The target is a MazF family transcriptional regulator from Gammaproteobacteria, possibly a single domain of it: MGALTTGQVVVLPFPFSDLTQNKSRPALLLANAERGDWVACQITSRAYTDIRAIEINNDNFIDGSLHCVSYARVGKLFTAHESLFSGIVGKLGEEKLNEIKSAVISLLQNTNDTSL

The starting binder is a nanobody, numbered sequentially along its chain: EVQLQESGGGLVQAGGSLRLSCAASGSTRYVFRTGWYRQAPGKQREVVAVIIRNGRTAYVDSVKGRFTISRDNAKNTVYLQMNSLKPEDTAVYYCNVDIVGADDKTEWGKGTLVTVSS

The two are predicted to dock like this:
């Protein structure tokens, strides 16, 4: 696996490390968190109830693609070590990556905990 | 979409060997995990072995040391080499893949029967 960069969409197991009991899930790399750790957000094929999800379609990739139209779950941030990554499925272009990063930044800056 | 074709099943004496093949076609670039599963009559389908695109493998304990999963990337084919077969290995063997980017969607082959006589 070549050098990892922000904007790549990686594949990792979920929910367990046991390869016989997990499934492959995509995630978007958002930030290098040192020592092989990456801040990432979940990617799903459904955004049914998530008003913060940002659509990713194949035109948004500069390399690779996903199987179908997908959604970056801006509120589902996590950290994962690169040793968990099964591979890279593609890389988003700067415009879509910046859109998603801006949404994450806005989420973190917004301290209003009341649903309206 | 991904289509899977298993082959290589048959009747074999205990102690014998078989190699199963799972040829994948279609949108295979979204396949990062391939597994072999088996289902004996009246039993639940169980995992046998898995292989990840990065080369990592895992096996259920009952087949460790006897079965080997491998992949030929040029042919989009995953193999299960089954050695030292036992009557309890008798089952329909299925290959299965996860489709990355299609939440929990998997594809199954039609299965290939392996019968191990005592």
């Amino acid at each position: 696996m070549g050098a990892l960069t922000t904007g790549q969409v990686v594949v990792l197991p979920f929910p367990f490390s046991d390869l016989t009991q997990n499934k492959s899930r995509p995630a978007l790399l958002l930030a290098n968190a040192e020592r092989g750790d990456w801040v990432a957000c979940q990617i799903t094929s459904r955004a049914y109830t998530d008003i913060r999800a940002i659509e990713i379609n194949n035109d948004n990739f500069i390399d690779g693609s996903l199987h179908c139209v997908s959604y970056a779950r801006v509120g589902k941030l996590f950290t994962a070590h690169e040793s968990l990554f099964s591979g890279i499925v593609g890389k988003l272009g700067e415009e879509k990556l910046n859109e998603i990063k801006s949404a994450v930044i806005s989420l973190l800056q917004n301290t209003n905990d009341t649903s309206l | 979409e991904v289509q899977l074709q298993e082959s290589g099943g048959g009747l074999v004496q205990a102690g014998g060997s078989l190699r199963l093949s799972c040829a994948a076609s279609g949108s295979t670039r979204y396949v990062f995990r391939t597994g072999w599963y088996r289902q004996a009559p009246g039993k639940q389908r169980e995992v046998v072995a898995v292989i990840i695109r990065n080369g990592r493998t895992a096996y259920v304990d009952s087949v460790k040391g006897r079965f080997t999963i491998s992949r030929d990337n040029a042919k989009n084919t995953v193999y299960l080499q089954m050695n030292s077969l036992k009557p309890e290995d008798t089952a329909v063997y299925y290959c299965n893949v996860d489709i990355v980017g299609a939440d929990d969607k998997t594809e199954w082959g039609k299965g290939t029967l392996v019968t191990v006589s005592s």

All structures and binding effects described here come from computer prediction, not laboratory measurement.

What happens when the binder's Arg29 goes to Lys and Asn54 to Gly? Arg29 in CDR1 only grazes the target's Ser65, while Asn54 in CDR2 rests against its Ser86. Computed binding is essentially unchanged, so the starting design remains the parent sequence. Lys29 still grazes Ser65, and Gly54 makes no lasting contact, suggesting that neither original side chain is essential here.

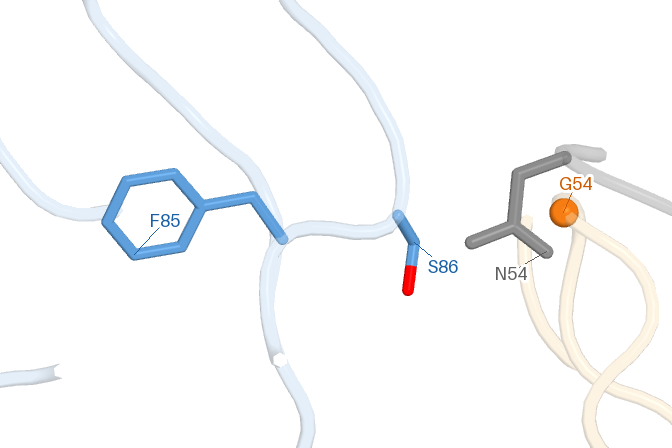
Asn54 to Gly beside target Phe85 and Ser86, with the old side chain gray, the new one orange and target residues blue. Throughout, dashed lines are the polar contacts of just the one model drawn; a bond that most other predictions lack is treated as absent in the text.

How does the binder fare with Val50 to Arg and Arg56 to Lys? Both CDR2 residues lie against the target's Leu19, and Val50 also meets Thr20. The variant scores far below the parent sequence and is dropped. The model finds no reliable way to seat it. A long, charged arginine may suit the greasy Leu19 poorly, though the Lys56 replacement could contribute.

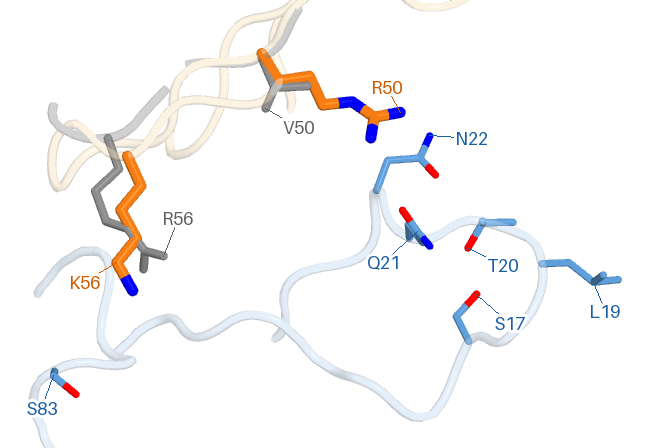
Val50 to Arg and Arg56 to Lys near target Leu19, Thr20 and Ser83.

What about Ala58 to Asn alone, where the binder's small CDR2 methyl group touches target Leu19? Predicted affinity falls sharply, and the replacement is not kept. No dependable complex emerges. With these particular neighbors, a larger, polar side chain may be hard to fit beside the leucine.

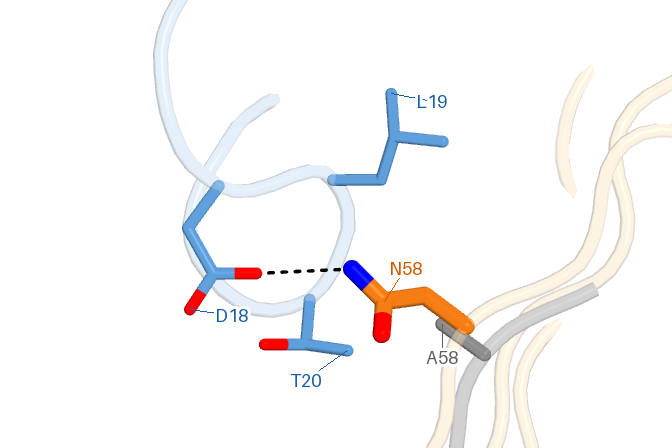
Ala58 to Asn beside target Asp18, Leu19 and Thr20.

In CDR3, Val100 nestles against the target's Val11, Ser24 and Pro26, so what follows from Val100 to Ala? The modelled interaction gets much weaker, and valine stays. The binder's placement becomes uncertain, probably because alanine is too short to fill this largely nonpolar patch.

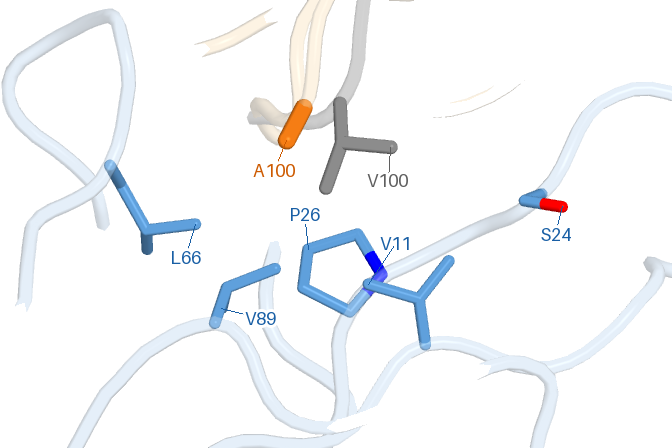
Val100 to Ala among target Val11, Ser24 and Pro26.

What is the effect of Tyr59 to Phe with Ala102 to Asn? Tyr59 in CDR2 just brushes target Thr20, and Ala102 in CDR3 is in faint contact with Ser45 and His67. Computed binding goes up, and this variant becomes the parent sequence. Phe59 remains marginal, but Asn102 now lies against the target's His67 and Cys68. The binder's Asp104 also shifts its salt bridge from target Arg25 to Arg46. The longer reach of Asn102 is a plausible cause, although this step cannot separate the replacements.

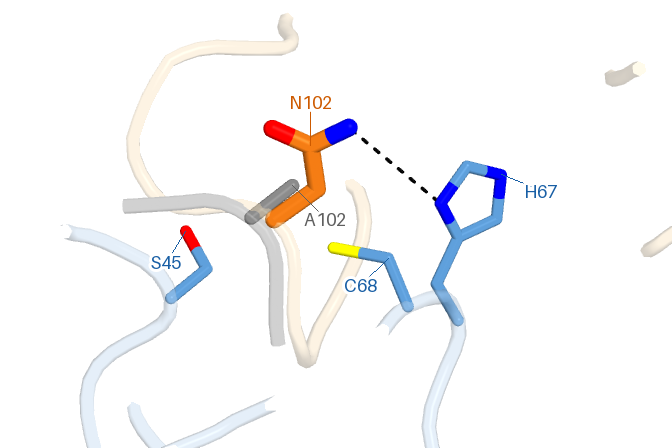
Ala102 to Asn near target Ser45, His67 and Cys68.

What comes of Phe32 to Gly with Ile99 to Leu? The CDR1 ring of Phe32 covers target Val11, Ser86, Gly87 and Val89, while Ile99 in CDR3 leans on His67. This pair is far inferior by the score and is discarded. No convincing arrangement is predicted. Stripping the ring from a hydrophobic strand surface seems the likelier cause, but leucine's different branching may matter too.

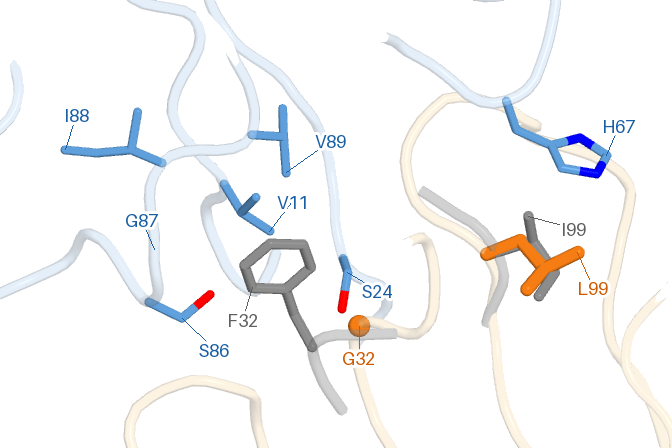
Phe32 to Gly and Ile99 to Leu with target Val11, His67, Gly87 and Val89.

How do Tyr30 to Gln and Asp98 to His turn out? Tyr30 in CDR1 hydrogen-bonds to target Ser65 and rests on Leu66, His67 and Val89. Asp98 in CDR3 lies along target Lys23 and bonds to the Ser24 backbone. Predicted affinity falls steeply, leaving the parent sequence in place. The model cannot settle on a binding mode. Glutamine lacks tyrosine's broad ring, and histidine removes a negative charge beside a lysine, so either could be responsible.

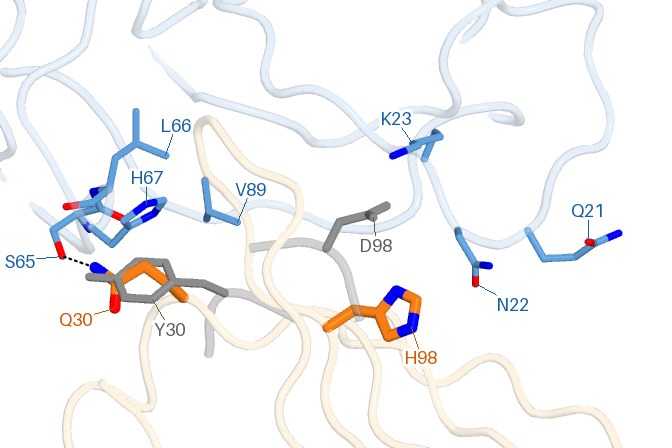
Tyr30 to Gln and Asp98 to His near target Lys23, Ser65, Leu66 and His67.

What does Asn54 to Gly do by itself, now that the binder's Asn54 touches target Ser86 and hydrogen-bonds to the Phe85 backbone? It scores above the parent sequence and is carried forward. Gly54 has no stable contact, but the binder's Arg56 moves from target Leu19 to Pro13 and Leu84, bonding to the Leu84 backbone. Ile52 loses touch with target Ser86, and Asp98 loses its bond to the Ser24 backbone. Glycine may let CDR2 settle differently. Its earlier neutral showing came with Lys29 and before Phe59 and Asn102, so the benefit appears to depend on context.

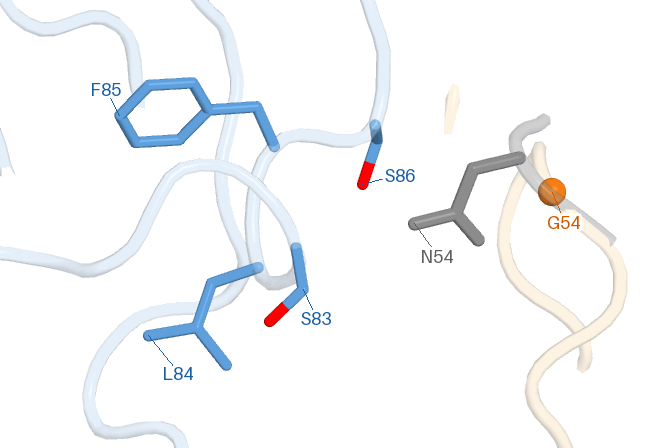
Asn54 to Gly beside target Ser83, Leu84, Phe85 and Ser86.

Where do Ala58 to Lys and Asp98 to Tyr lead, given that the binder's Ala58 touches target Leu19 and Asp98 touches Lys23? Computed binding goes down a long way, and neither is retained. The predicted complex is unreliable. Lysine brings charge to a hydrophobic contact, while tyrosine trades a small acid for a bulky ring, and both may be poor fits.

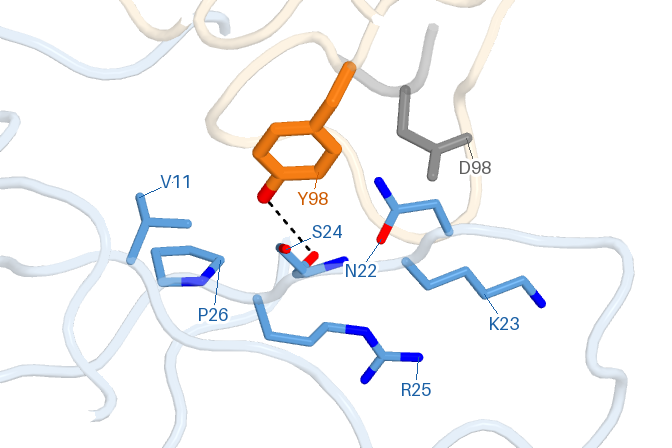
Asp98 to Tyr near target Lys23, Ser24 and Arg25.

What results from Ile52 to Trp together with Ala58 to Asn, when both original CDR2 residues contact target Leu19? The modelled interaction gets stronger, and both enter the parent sequence. Trp52 spreads over the target's Leu12, Pro13, Ser24 and Ser86, while Asn58 stays on Leu19. The binder's Asp98 regains its bond to the Ser24 backbone, Tyr30 adds one to the Leu66 backbone, and Arg29 bonds to Ser65 instead of the Val89 backbone. The large indole probably covers surface that isoleucine cannot reach. Tryptophan is not tested alone, however, and Asn58's earlier setback evidently depends on the surrounding sequence.

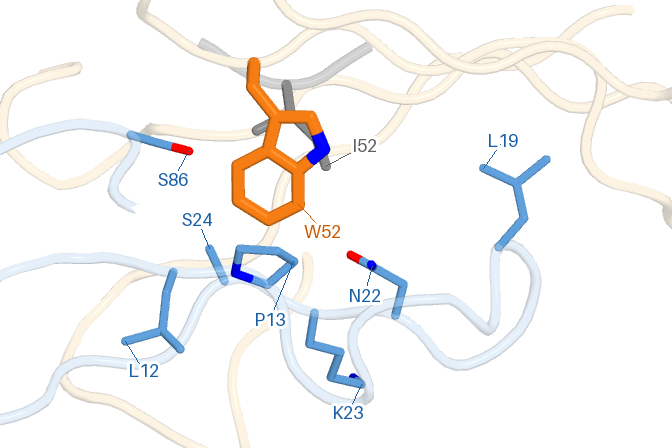
Ile52 to Trp among target Leu12, Pro13, Leu19, Ser24 and Ser86.

How does the design respond to Arg33 to Asn and Arg53 to Ser? Arg33 in CDR1 hydrogen-bonds to target Asn22 and the backbones of Leu19 and Asn22, and lies against Lys23. Arg53 in CDR2 only skims Ser86. The variant scores well below the parent sequence and is set aside. Its position on the target is unresolved. Losing Arg33 is the likelier explanation, since asparagine would struggle to span the same hydrogen-bond partners.

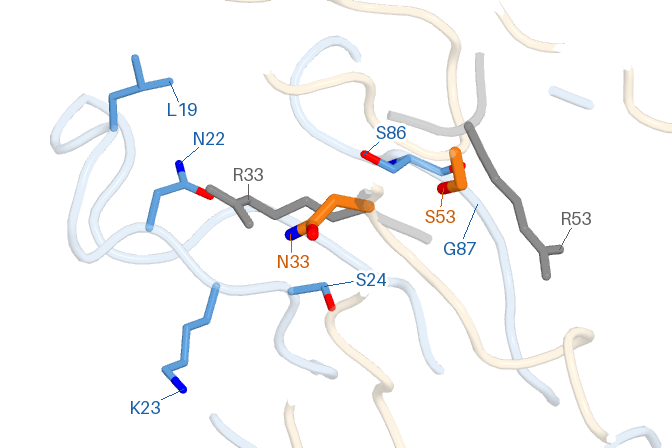
Arg33 to Asn and Arg53 to Ser, overlaid on the parent's pose, near target Leu19, Asn22 and Ser86.

What about Arg29 to Lys with Asp98 to Leu? The binder's Arg29 now bonds to target Ser65, while Asp98 contacts Lys23 and bonds to both the side chain and backbone of Ser24. Predicted affinity falls heavily, so both originals stay. No trustworthy complex forms in the model. Leucine's side chain cannot hydrogen-bond, and Lys29 was tolerated in an earlier pairing, which points toward Asp98 without isolating it.

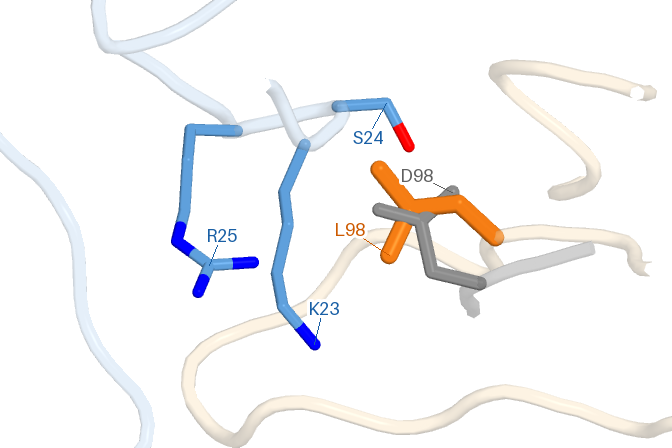
Asp98 to Leu, overlaid on the parent's pose, beside target Lys23, Ser24 and Arg25.

What happens with Arg53 to Lys alone, at a binder position that scarcely reaches target Ser86? The score is about level, and the parent sequence is unchanged. Lysine keeps the positive charge and the same glancing contact, consistent with a peripheral role.

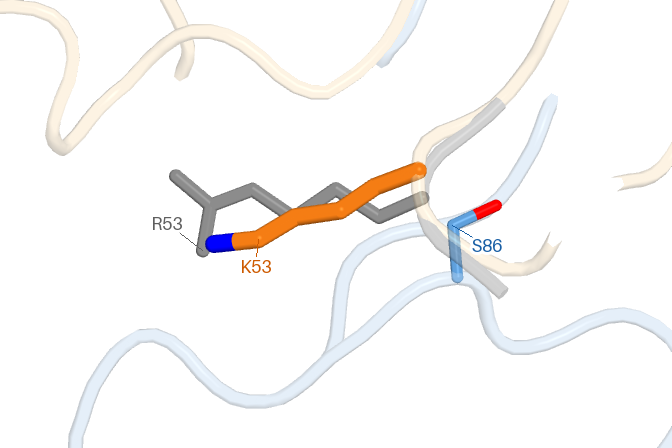
Arg53 to Lys beside target Ser86.

What is the result of Ile99 to Tyr and Asn102 to Ile? Both CDR3 residues press on target His67, and Asn102 also hydrogen-bonds to it and touches Cys68. The pair is greatly inferior by the score and goes no further. The model offers no firm placement. Tyrosine may crowd the histidine, while isoleucine gives up the amide that bonds to it.

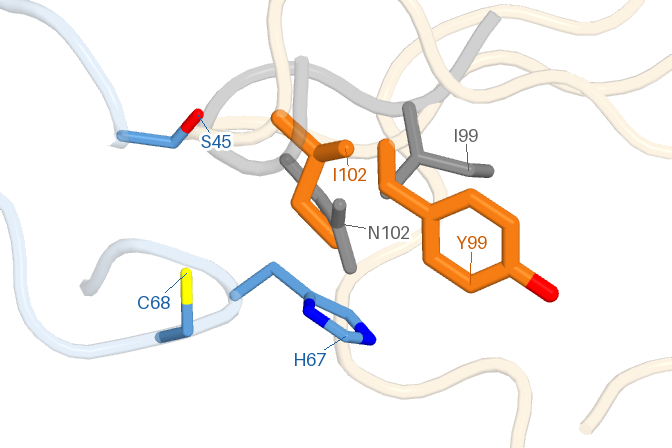
Ile99 to Tyr and Asn102 to Ile near target Ser45, His67 and Cys68.

How do Tyr30 to Pro and Val100 to Ala perform together? The binder's Tyr30 lies along target Ser65 to His67, bonding to Ser65 and the Leu66 backbone, and Val100 sits against Val11, Ser24 and Pro26. Computed binding goes down sharply, and the variant is rejected. Its docking is uncertain. Ala100 alone was already costly, so proline's share is unknown, though it removes the aromatic ring and constrains the backbone.

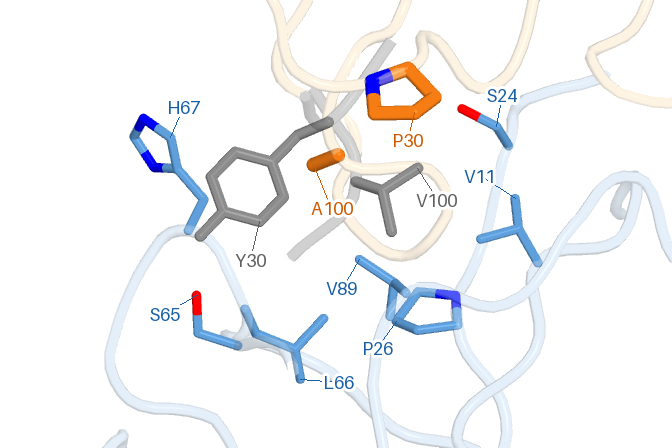
Tyr30 to Pro and Val100 to Ala, overlaid on the parent's pose, with target Val11, Pro26, Ser65 and His67.

What follows from Asp103 to Gly, where the CDR3 aspartate contacts target Thr44, Ser45 and Arg46 and hydrogen-bonds to Thr44 and Ser45? The modelled interaction gets far weaker, and aspartate is retained. Gly103 only brushes Ser45. Farther away, the binder's Asn102 loses its bond to His67 and Tyr30 its bond to the Leu66 backbone. Asp103 therefore seems to hold CDR3 in place, helped by its negative charge near Arg46.

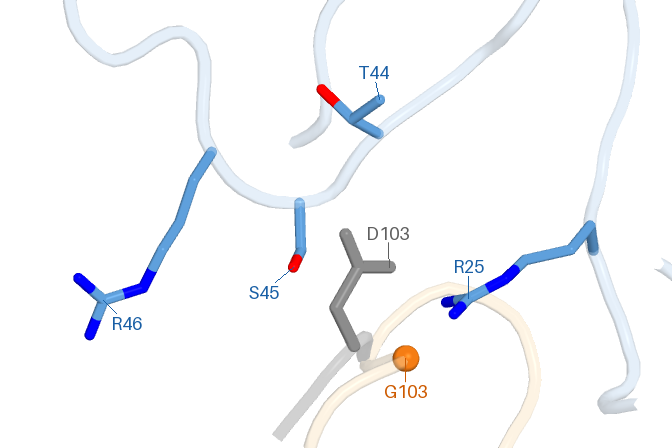
Asp103 to Gly near target Thr44, Ser45 and Arg46.

What do Phe32 to Trp and Gly101 to Ala do? The binder's Phe32 rests on target Val11, Gly87 and Val89, while Gly101 in CDR3 passes lightly by Pro26, Ser45, Ser70 and Leu66 to Cys68. The variant scores far below the parent sequence and is not adopted. Trp32 keeps the old contacts and adds Ser86, and Ala101 presses on Pro26 and Leu66. Yet the binder's Tyr30 and Asn102 lose their bonds to the Leu66 backbone and His67, respectively. Extra bulk at either position may displace neighboring residues, so added contact need not mean a better fit.

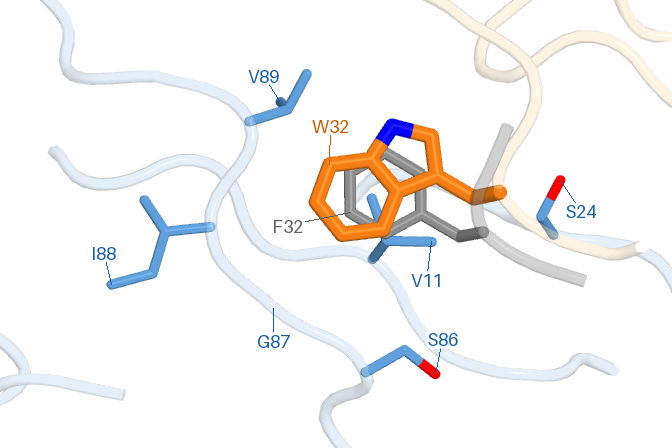
Phe32 to Trp among target Val11, Ser86, Gly87 and Val89.

The best design overall carries Ile52 to Trp, Asn54 to Gly, Ala58 to Asn, Tyr59 to Phe and Ala102 to Asn. It scores far above the starting nanobody, with a confidently predicted interface: EVQLQESGGGLVQAGGSLRLSCAASGSTRYVFRTGWYRQAPGKQREVVAVIWRGGRTNFVDSVKGRFTISRDNAKNTVYLQMNSLKPEDTAVYYCNVDIVGNDDKTEWGKGTLVTVSS

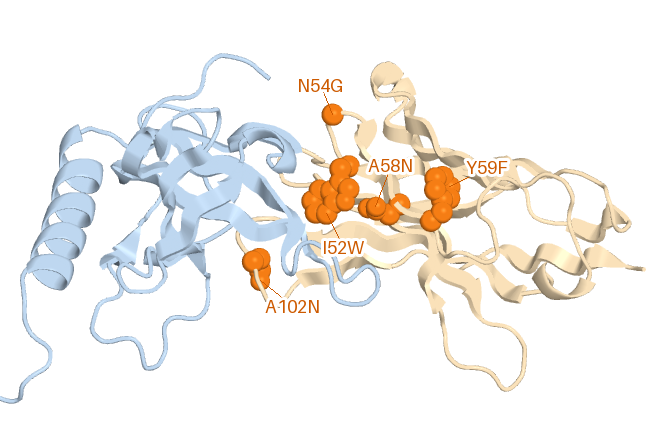
The whole final complex, with the target pale blue, the binder pale orange and side chains that differ from the start as orange spheres.

For this target, the predictions favor well-fitted hydrophobic side chains on the strands: binder Val100 against target Val11 and Pro26, Phe32 over Val11, Gly87 and Val89, and Trp52 on Leu12 and Pro13. Around these, they favor precise polar partners: binder Arg33 for the Leu19 to Asn22 loop, Asp98 for Lys23 and Ser24, Asp103 for Thr44 and Ser45, and Asp104 for Arg46. The target's Ser65 to Cys68 loop is served by the binder's aromatic Tyr30, branched Ile99 and amide-bearing Asn102. Gly54 and Asn58 suit the final context, while position 53 accepts either arginine or lysine.

The predictions most directly argue against trimming Val100 or Asp103. Paired replacements also caution against removing the rings at 30 and 32, shortening Arg33, losing the acid at 98, putting positive charges at 50 or 58 beside target Leu19, and enlarging Phe32 and Gly101 together.